Fitting a nanobody to a charged patch of molybdopterin-guanine dinucleotide biosynthesis protein B

How does a binder grip a surface where arginines, aspartates, exposed backbone and a few hydrocarbon side chains lie close together? Water already satisfies the polar groups, so whatever covers them has to offer something in exchange. That is the problem posed by a patch of helices and loops on our target, molybdopterin-guanine dinucleotide biosynthesis protein B from Planifilum.

Here is the target: MLRWIPPVVQVVGYSNSGKTTLICRLIPLLARRGIRVGTLKHHAGALDLDRRGKDTWRHREAGARVVSIAAENQSAVWYREPRRMEELLTHYAGVDVVLAEGFKEADYPKLVVLREKEHAHLLERLTNIRAVVSWFPPDRPFFPWYGIDQVEAVAGEVLSVLRESNGDGFA

And here is the starting nanobody: EVQLVESGGGVVQPGGSLRLSCVASRITVGKRFMAWYRQTPGNQRDWLATIKPDGRTNYADSVKGRFTVSRDNAKNTVYLQMNSLRPEDTALYYCRDILYDYWGQGTLVTVSS

The two are predicted to dock like this:
């Protein structure tokens, strides 16, 4: 198994802070540079993405531990059991950067999204913070700080992580 | 200073082929995300193709199957092979180091009968 994974930038924050909206705004900005983006999301609790009664659902109910489908326009893989973030990242060799929504305890570079000033205590519990993205103006930021609508500036932080990962390449 | 110098543009008939070159100085193209763009008058520059340090490539749908990006690391040069050219491919073509925002000056391609 290949050990190389693409650079990861985490987007972290409390529920409903705007993480998904920010990720969805970043993707087209990166794509217009020819950067292929993967995403990975932490979901708390149980999740049921496959529909009851579908062939793949029936395979899983019969006991298959891994189920895949290959369609003309897309593919999917379902694992019956939870997989660690590191294991899931091995599937991303085809992209240039992974935007990971959540996974607060992981140590990848983080963009921290804050909806309210009271949520700023989260900054004290996180590692490897590259920038804060907030719905409110900062008072005295210790980190690079952007408003939620400054999406091009936030994309600049993602580009910086990519630059660091590829060496500087100056002659 | 970093310089990207495009060449190989010219006039070609529809259905023809052309190969563009982008010679770089002060950077190593094999360590950079290098891309080709094109621009028609009055429009933004459109992304066409990218080649990455590991050699992987990706293409805009409008040129996929007709254009190929490649490089020669010994010559520090990136290429764009353009086949099955159409009049709508007429544009100024640019090379870009996309993570550091270095641009070349452009080379003109005209596709006309």
């Amino acid at each position: 198994m290949l050990r190389w994974i693409p650079p990861v930038v985490q987007v972290v924050g409390y529920s409903n802070s705007g993480k998904t909206t920010l990720i969805c705004r970043l993707i087209p900005l990166l794509a217009r540079r020819g950067i292929r983006v993967g995403t990975l999301k932490h979901h708390a609790g149980a999740l049921d993405l496959d529909r009851r009664g579908k062939d793949t659902w029936r395979h899983r109910e019969a006991g298959a531990r891994v189920v895949s489908i290959a369609a003309e326009n897309q593919s999917a893989v379902w694992y019956r059991e939870p997989r660690r973030m590191e294991e899931l990242l091995t599937h991303y060799a085809g992209v240039d950067v992974v935007l990971a929504e959540g996974f607060k305890e992981a140590d990848y570079p983080k963009l921290v999204v804050l909806r309210e000033k009271e949520h700023a205590h989260l900054l004290e519990r996180l590692t490897n913070i590259r920038a804060v993205v907030s719905w409110f103006p900062p008072d005295r930021p210790f980190f690079p700080w952007y408003g939620i609508d400054q999406v091009e500036a936030v994309a600049g932080e993602v580009l910086s992580v990519l630059r660091e990962s590829n060496g500087d390449g100056f002659a | 200073e970093v310089q990207l110098v495009e060449s190989g543009g010219g006039v070609v008939q529809p259905g023809g082929s052309l190969r563009l070159s982008c010679v770089a100085s002060r950077i190593t193209v094999g360590k950079r995300f290098m891309a080709w763009y094109r621009q028609t008058p009055g429009n933004q520059r459109d992304w066409l193709a990218t080649i990455k340090p590991d050699g992987r490539t990706n293409y805009a749908d409008s040129v996929k199957g007709r254009f190929t990006v490649s490089r020669d690391n010994a010559k520090n040069t990136v290429y764009l092979q353009m086949n099955s050219l159409r009049p709508e491919d007429t544009a100024l073509y640019y090379c870009r180091d996309i993570l550091y925002d270095y641009w070349g000056q452009g080379t003109l391609v005209t596709v006309s009968s």

Residues are numbered sequentially along each chain, without an antibody numbering scheme. Every structure and every effect on binding is computed rather than measured. Each step mutates the parent sequence, meaning the best design so far.

We begin with R32S+Y100F. In the binder's CDR1, Arg32 hydrogen-bonds to the backbone of target Asp168 and touches Gly169, while in CDR3, Tyr100 rests against target Arg163 and Phe170. What happens to predicted binding is that it goes down. Ser32 finds no steady partner, Phe100 lies against target Arg163 and Asp168, and other CDR1 contacts disappear. This step alone cannot assign blame to either mutation.

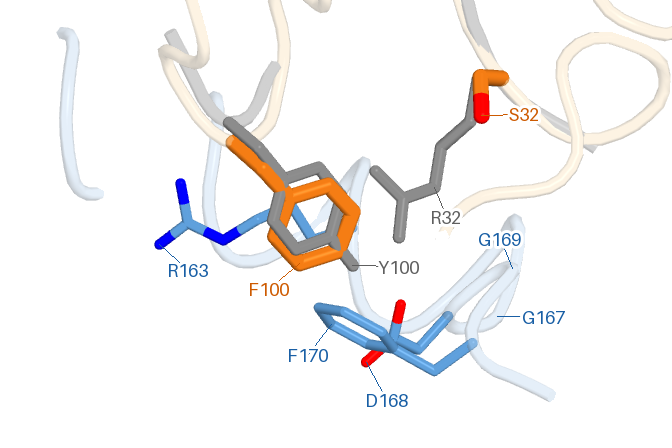
R32S+Y100F near target Arg163, Asp168, Gly169 and Phe170, with old side chains gray, new ones orange and target residues blue. In every panel, a dashed line is a polar contact in that particular model; a bond that most other predictions lack is treated as absent in the text.

Y100G removes the ring that meets target Arg163 and Phe170. The computed effect on target engagement is a large reduction. The binder can no longer be placed with confidence, perhaps because glycine gives up contact surface and loosens the loop.

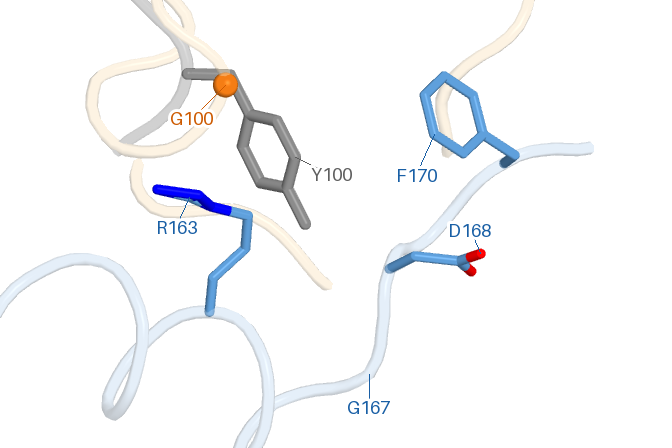
Y100G near target Arg163, Asp168 and Phe170.

Y100L offers those same target residues a branched hydrocarbon instead of the ring. With it, the modelled complex seems far more loosely bound. Again no reliable pose emerges, which suggests that hydrophobicity alone is insufficient here.

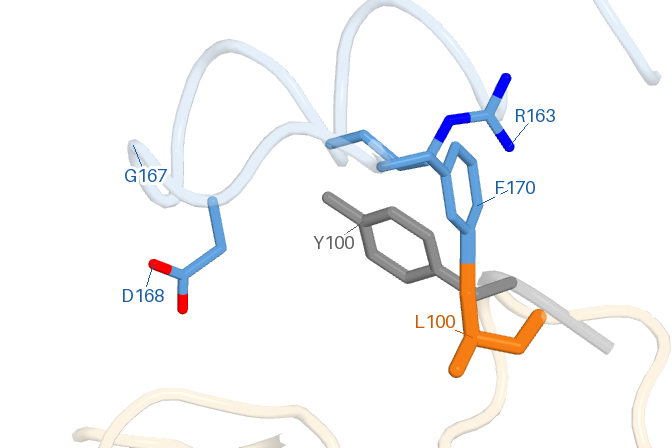
Y100L near target Arg163, Asp168 and Phe170.

Now R32S comes alone, shortening the side chain that reaches target Asp168 and Gly169. This variant is predicted to be less able to bind. Serine only grazes Gly169, and binder Arg56 loses its hydrogen bond to the backbone of target Gly94. The lost reach may also explain some of the first step's decline.

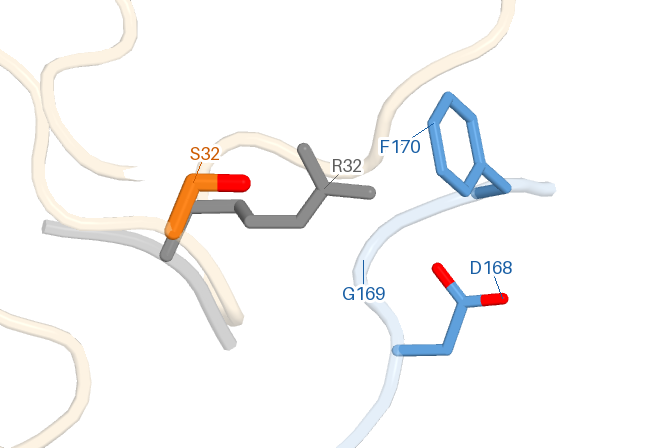
R32S near target Asp168, Gly169 and Phe170.

Still on the starting sequence, F33W enlarges a CDR1 ring that lies against target Asp96. Under F33W, predicted affinity goes up, and this becomes the parent sequence. Trp33 keeps that contact, reaches target Ile35 and Leu162, and hydrogen-bonds to target Asn166. The broader indole probably fills this partly nonpolar spot better, outweighing contacts lost elsewhere with target Phe170 and Ala171.

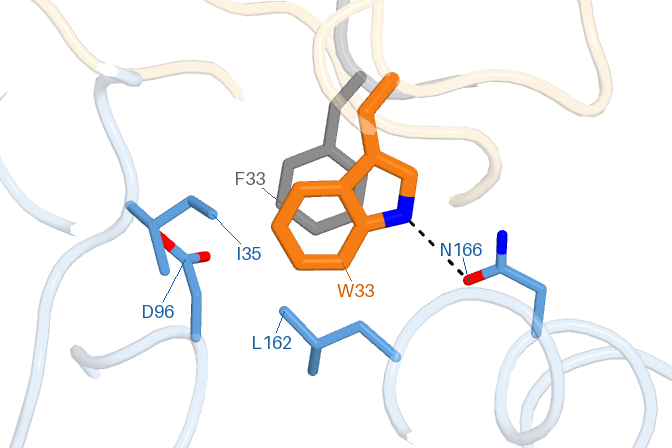
F33W among target Ile35, Asp96, Leu162 and Asn166.

I98V trims a CDR3 residue whose backbone hydrogen-bonds to target Arg33. Predicted binding stays about where it was, and the parent sequence stands. Valine keeps the bond and nestles against that arginine, so a slightly smaller branched hydrocarbon apparently serves equally well.

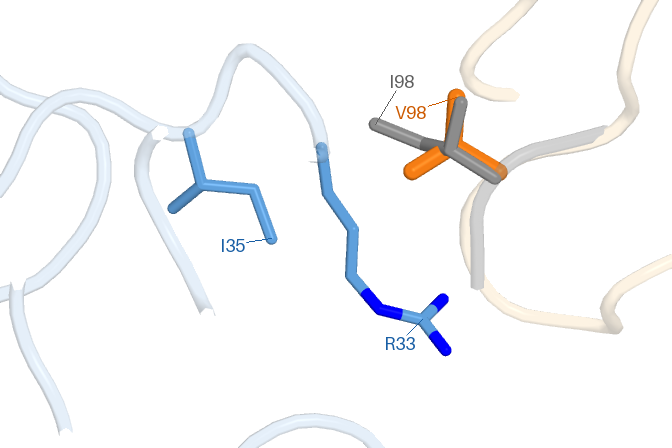
I98V beside target Arg33 and Ile35.

D101Q neutralizes the CDR3 aspartate that forms a salt bridge with target Arg33. Computed engagement falls sharply relative to the parent sequence. Gln101 makes no lasting contact, and binder Trp33 loses touch with target Ile35. The negative charge likely matters all the more because the binder's own Arg96 sits near that target arginine.

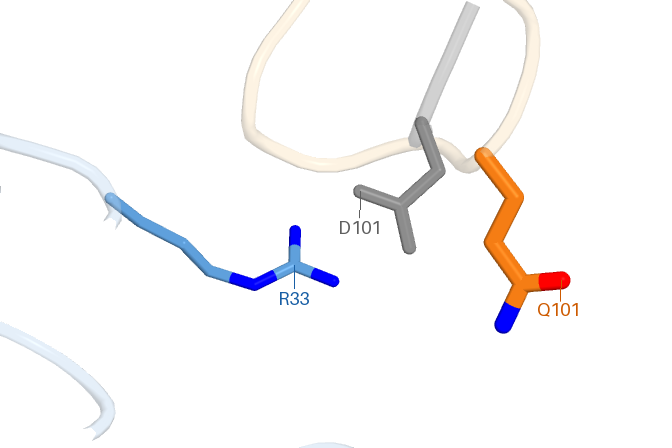
D101Q beside target Arg33.

D54G+Y100F changes a CDR2 aspartate with no steady target contact, along with the tyrosine lying on target Arg163. With this pair, the modelled complex seems about as tightly bound, and neither mutation is kept. Gly54 also lacks a partner, while Phe100 preserves the packing, suggesting that the tyrosine hydroxyl is dispensable.

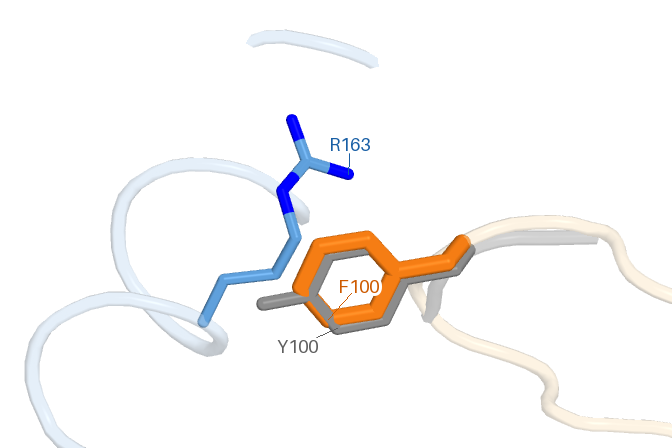
Y100F beside target Arg163.

T57W+Y100F pairs the same change at target Arg163 with one in CDR2, where Thr57 only brushes target Arg36. This variant is expected to bind better, and both mutations enter the parent sequence. Their own contacts are essentially unchanged and do not explain the gain. Elsewhere, binder Trp47 meets target Arg32, binder Thr50 hydrogen-bonds to the backbone of target Arg33, and binder Arg56 forms a salt bridge with target Asp96. The interface may have settled subtly, though neither mutation is tested alone.

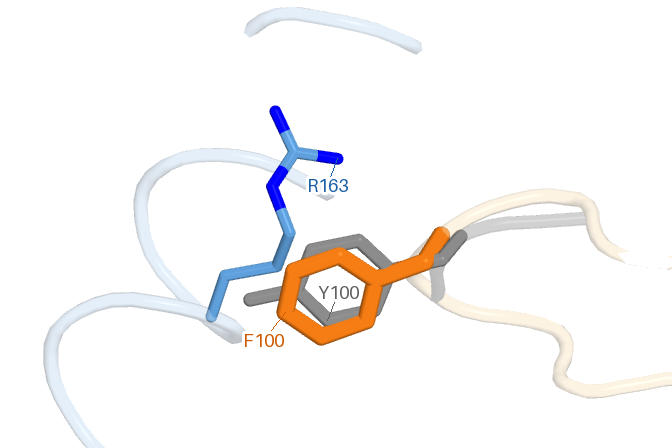
The Y100F mutation of this pair, beside target Arg163.

W33T puts a small polar residue where the indole covers target Ile35 and Asp96 and bonds to Asn166. Under W33T, predicted affinity drops steeply. No trustworthy pose remains, consistent with a need for a broad ring here.

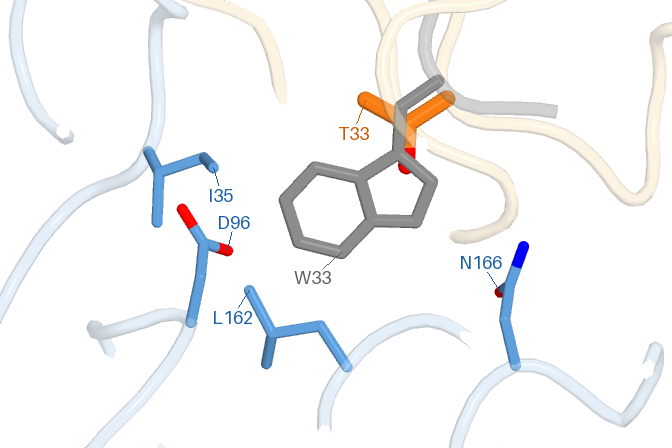
W33T among target Ile35, Asp96, Leu162 and Asn166.

N58E alters a CDR2 asparagine that touches target Gly34 and Arg36 and hydrogen-bonds to the glycine's backbone. What happens to predicted binding is that it rises, so Glu58 joins the parent sequence. It trades the hydrogen bond for a salt bridge with target Arg36, while binder Arg56 bonds to the backbone of target Gly94. Giving the target arginine a countercharge is the likely benefit.

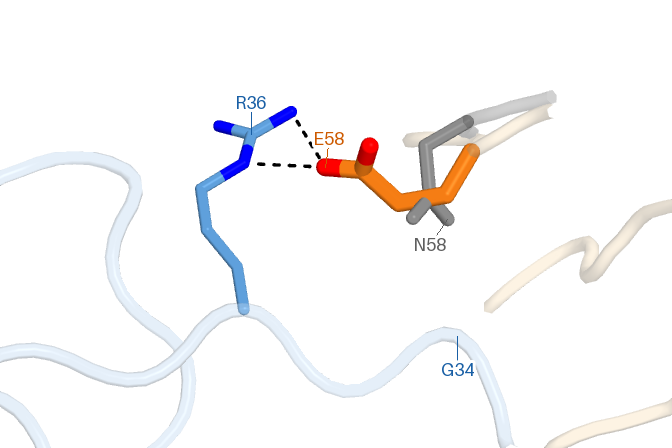
N58E beside target Gly34 and Arg36.

W33N replaces the ring lying on target Ile35 and Asp96 with a short amide. The effect on modelled engagement is a large loss. Asn33 merely skims target Asn166, so hydrogen-bonding ability seems a poor substitute for aromatic surface.

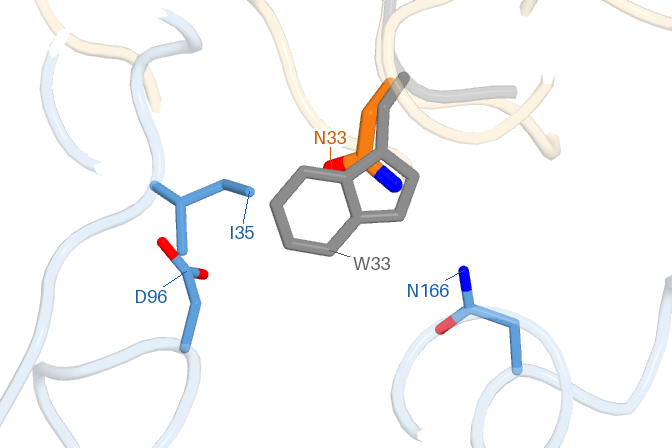
W33N among target Ile35, Asp96 and Asn166.

I98D introduces an acid where isoleucine now packs against target Arg33 and Ile35, its backbone still bonded to the arginine. With I98D, the computed complex seems much more loosely bound. Aspartate keeps the backbone bond and even adds a salt bridge to that arginine, but the packing goes, as does the bond from binder Tyr37 to the backbone of target Arg32. The ion pair probably cannot repay the lost packing and the cost of dehydrating a carboxylate.

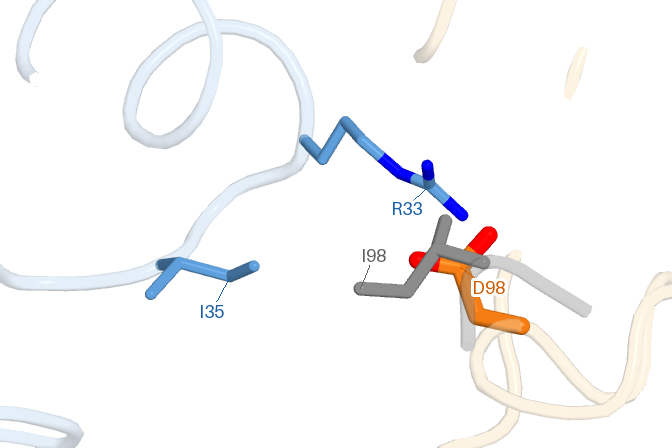
I98D beside target Arg33 and Ile35.

E58H replaces the glutamate that touches target Gly34 and pairs with target Arg36. The variant is predicted to leave the nanobody less able to bind. Histidine hydrogen-bonds to both residues, and neighboring contacts reshuffle, but the salt bridge is gone. As with asparagine, a largely neutral side chain appears to offer less than an acid.

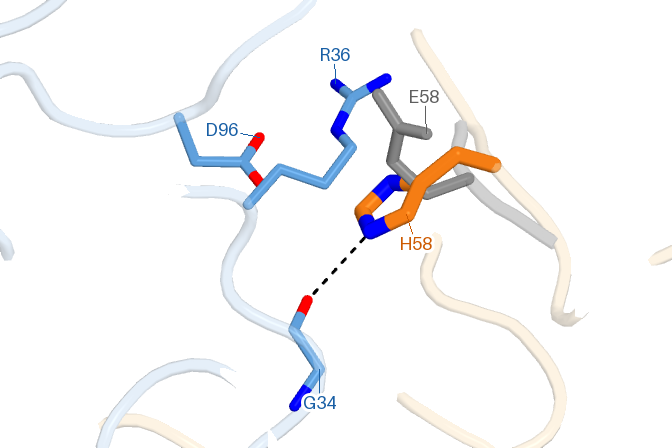
E58H near target Gly34, Arg36 and Asp96, with the old binder laid onto the new pose.

F100R puts a positive charge where the phenyl ring rests on target Arg163. Under F100R, predicted affinity holds roughly steady, and phenylalanine stays. Arg100 still lies against that arginine, and both it and binder Arg32 form salt bridges with target Asp168, which may offset the repulsion. Its flat guanidinium might also mimic a ring in a way that leucine and glycine cannot.

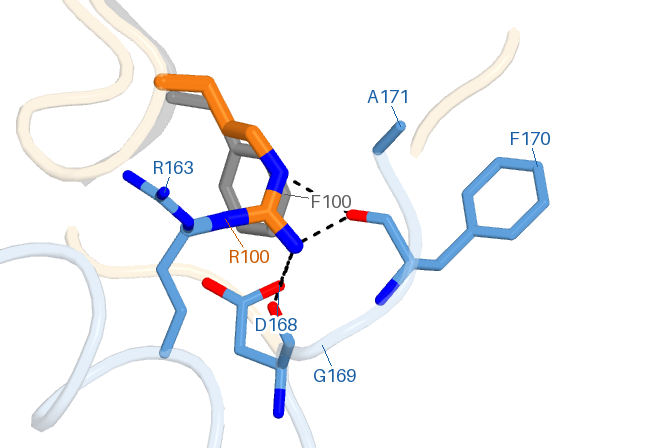
F100R near target Arg163, Asp168 and Phe170.

K52R changes the CDR2 lysine that forms a salt bridge with target Asp96 and hydrogen-bonds to the backbone of target Gly34. Here predicted binding goes down. Arginine retains the bridge but loses the backbone bond and brings its charge close to target Arg36. Lysine's compact ammonium tip seems the better fit.

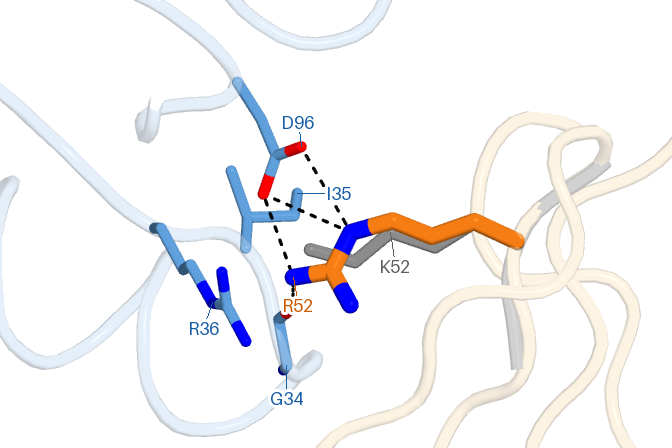
K52R among target Gly34, Ile35, Arg36 and Asp96.

K52Y exchanges that same lysine, between target Gly34 and Asp96, for a neutral ring. Computed engagement is greatly reduced. Tyrosine keeps the backbone bond but forfeits the salt bridge, and the pose shifts. Although new contacts form, the binder's framework residues Tyr37 and Trp47 lose their hold on target Arg32. Both charge and size probably count here.

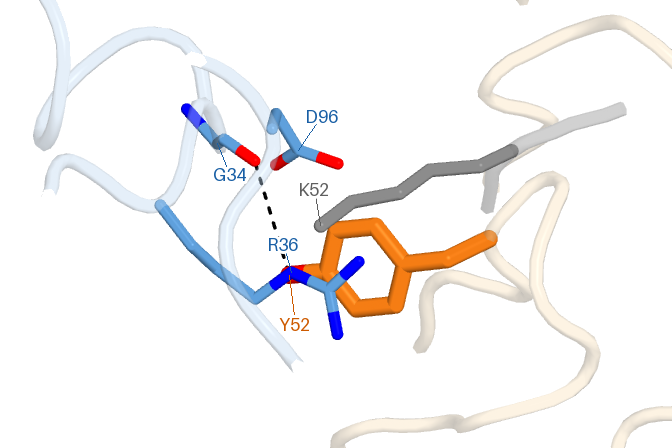
K52Y among target Gly34, Arg36 and Asp96.

The best design overall therefore carries F33W+T57W+N58E+Y100F. It is predicted to bind far better than the starting nanobody, with a confidently modelled interface.

Its sequence is: EVQLVESGGGVVQPGGSLRLSCVASRITVGKRWMAWYRQTPGNQRDWLATIKPDGRWEYADSVKGRFTVSRDNAKNTVYLQMNSLRPEDTALYYCRDILFDYWGQGTLVTVSS

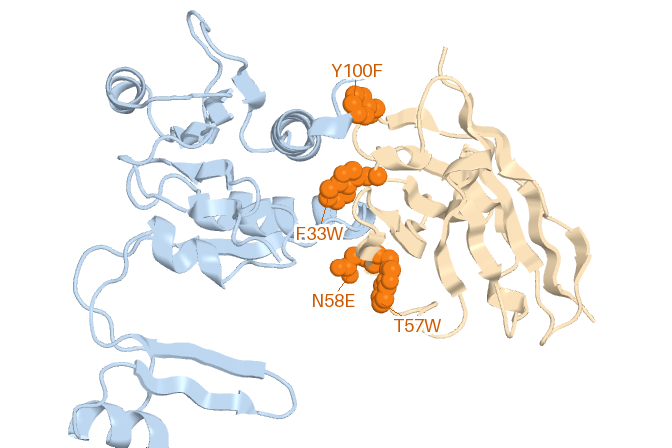
The whole final complex, with the target pale blue, the binder pale orange and the side chains that differ from the start as orange spheres.

So what does this target want? The predictions favor precisely placed countercharges: binder Asp101 for target Arg33, binder Glu58 for target Arg36, and binder Lys52, supported by Arg56, for target Asp96. They also favor close packing, with a large aromatic at binder position 33 over target Ile35, a branched hydrocarbon at 98, and a ring at 100 against target Arg163, where arginine is also tolerated. Binder Tyr37, Trp47, Thr50 and Leu99 complete the modelled interface but are never varied, and the contribution of Trp57 appears at most indirect.

The predictions argue against small polar residues at binder position 33, serine for arginine at 32, glycine or leucine at 100, bulkier replacements at 52, and neutralizing 58 or 101. They also argue against an acid at 98: on this charged surface, a salt bridge seems worthwhile only when it spares the packing around it.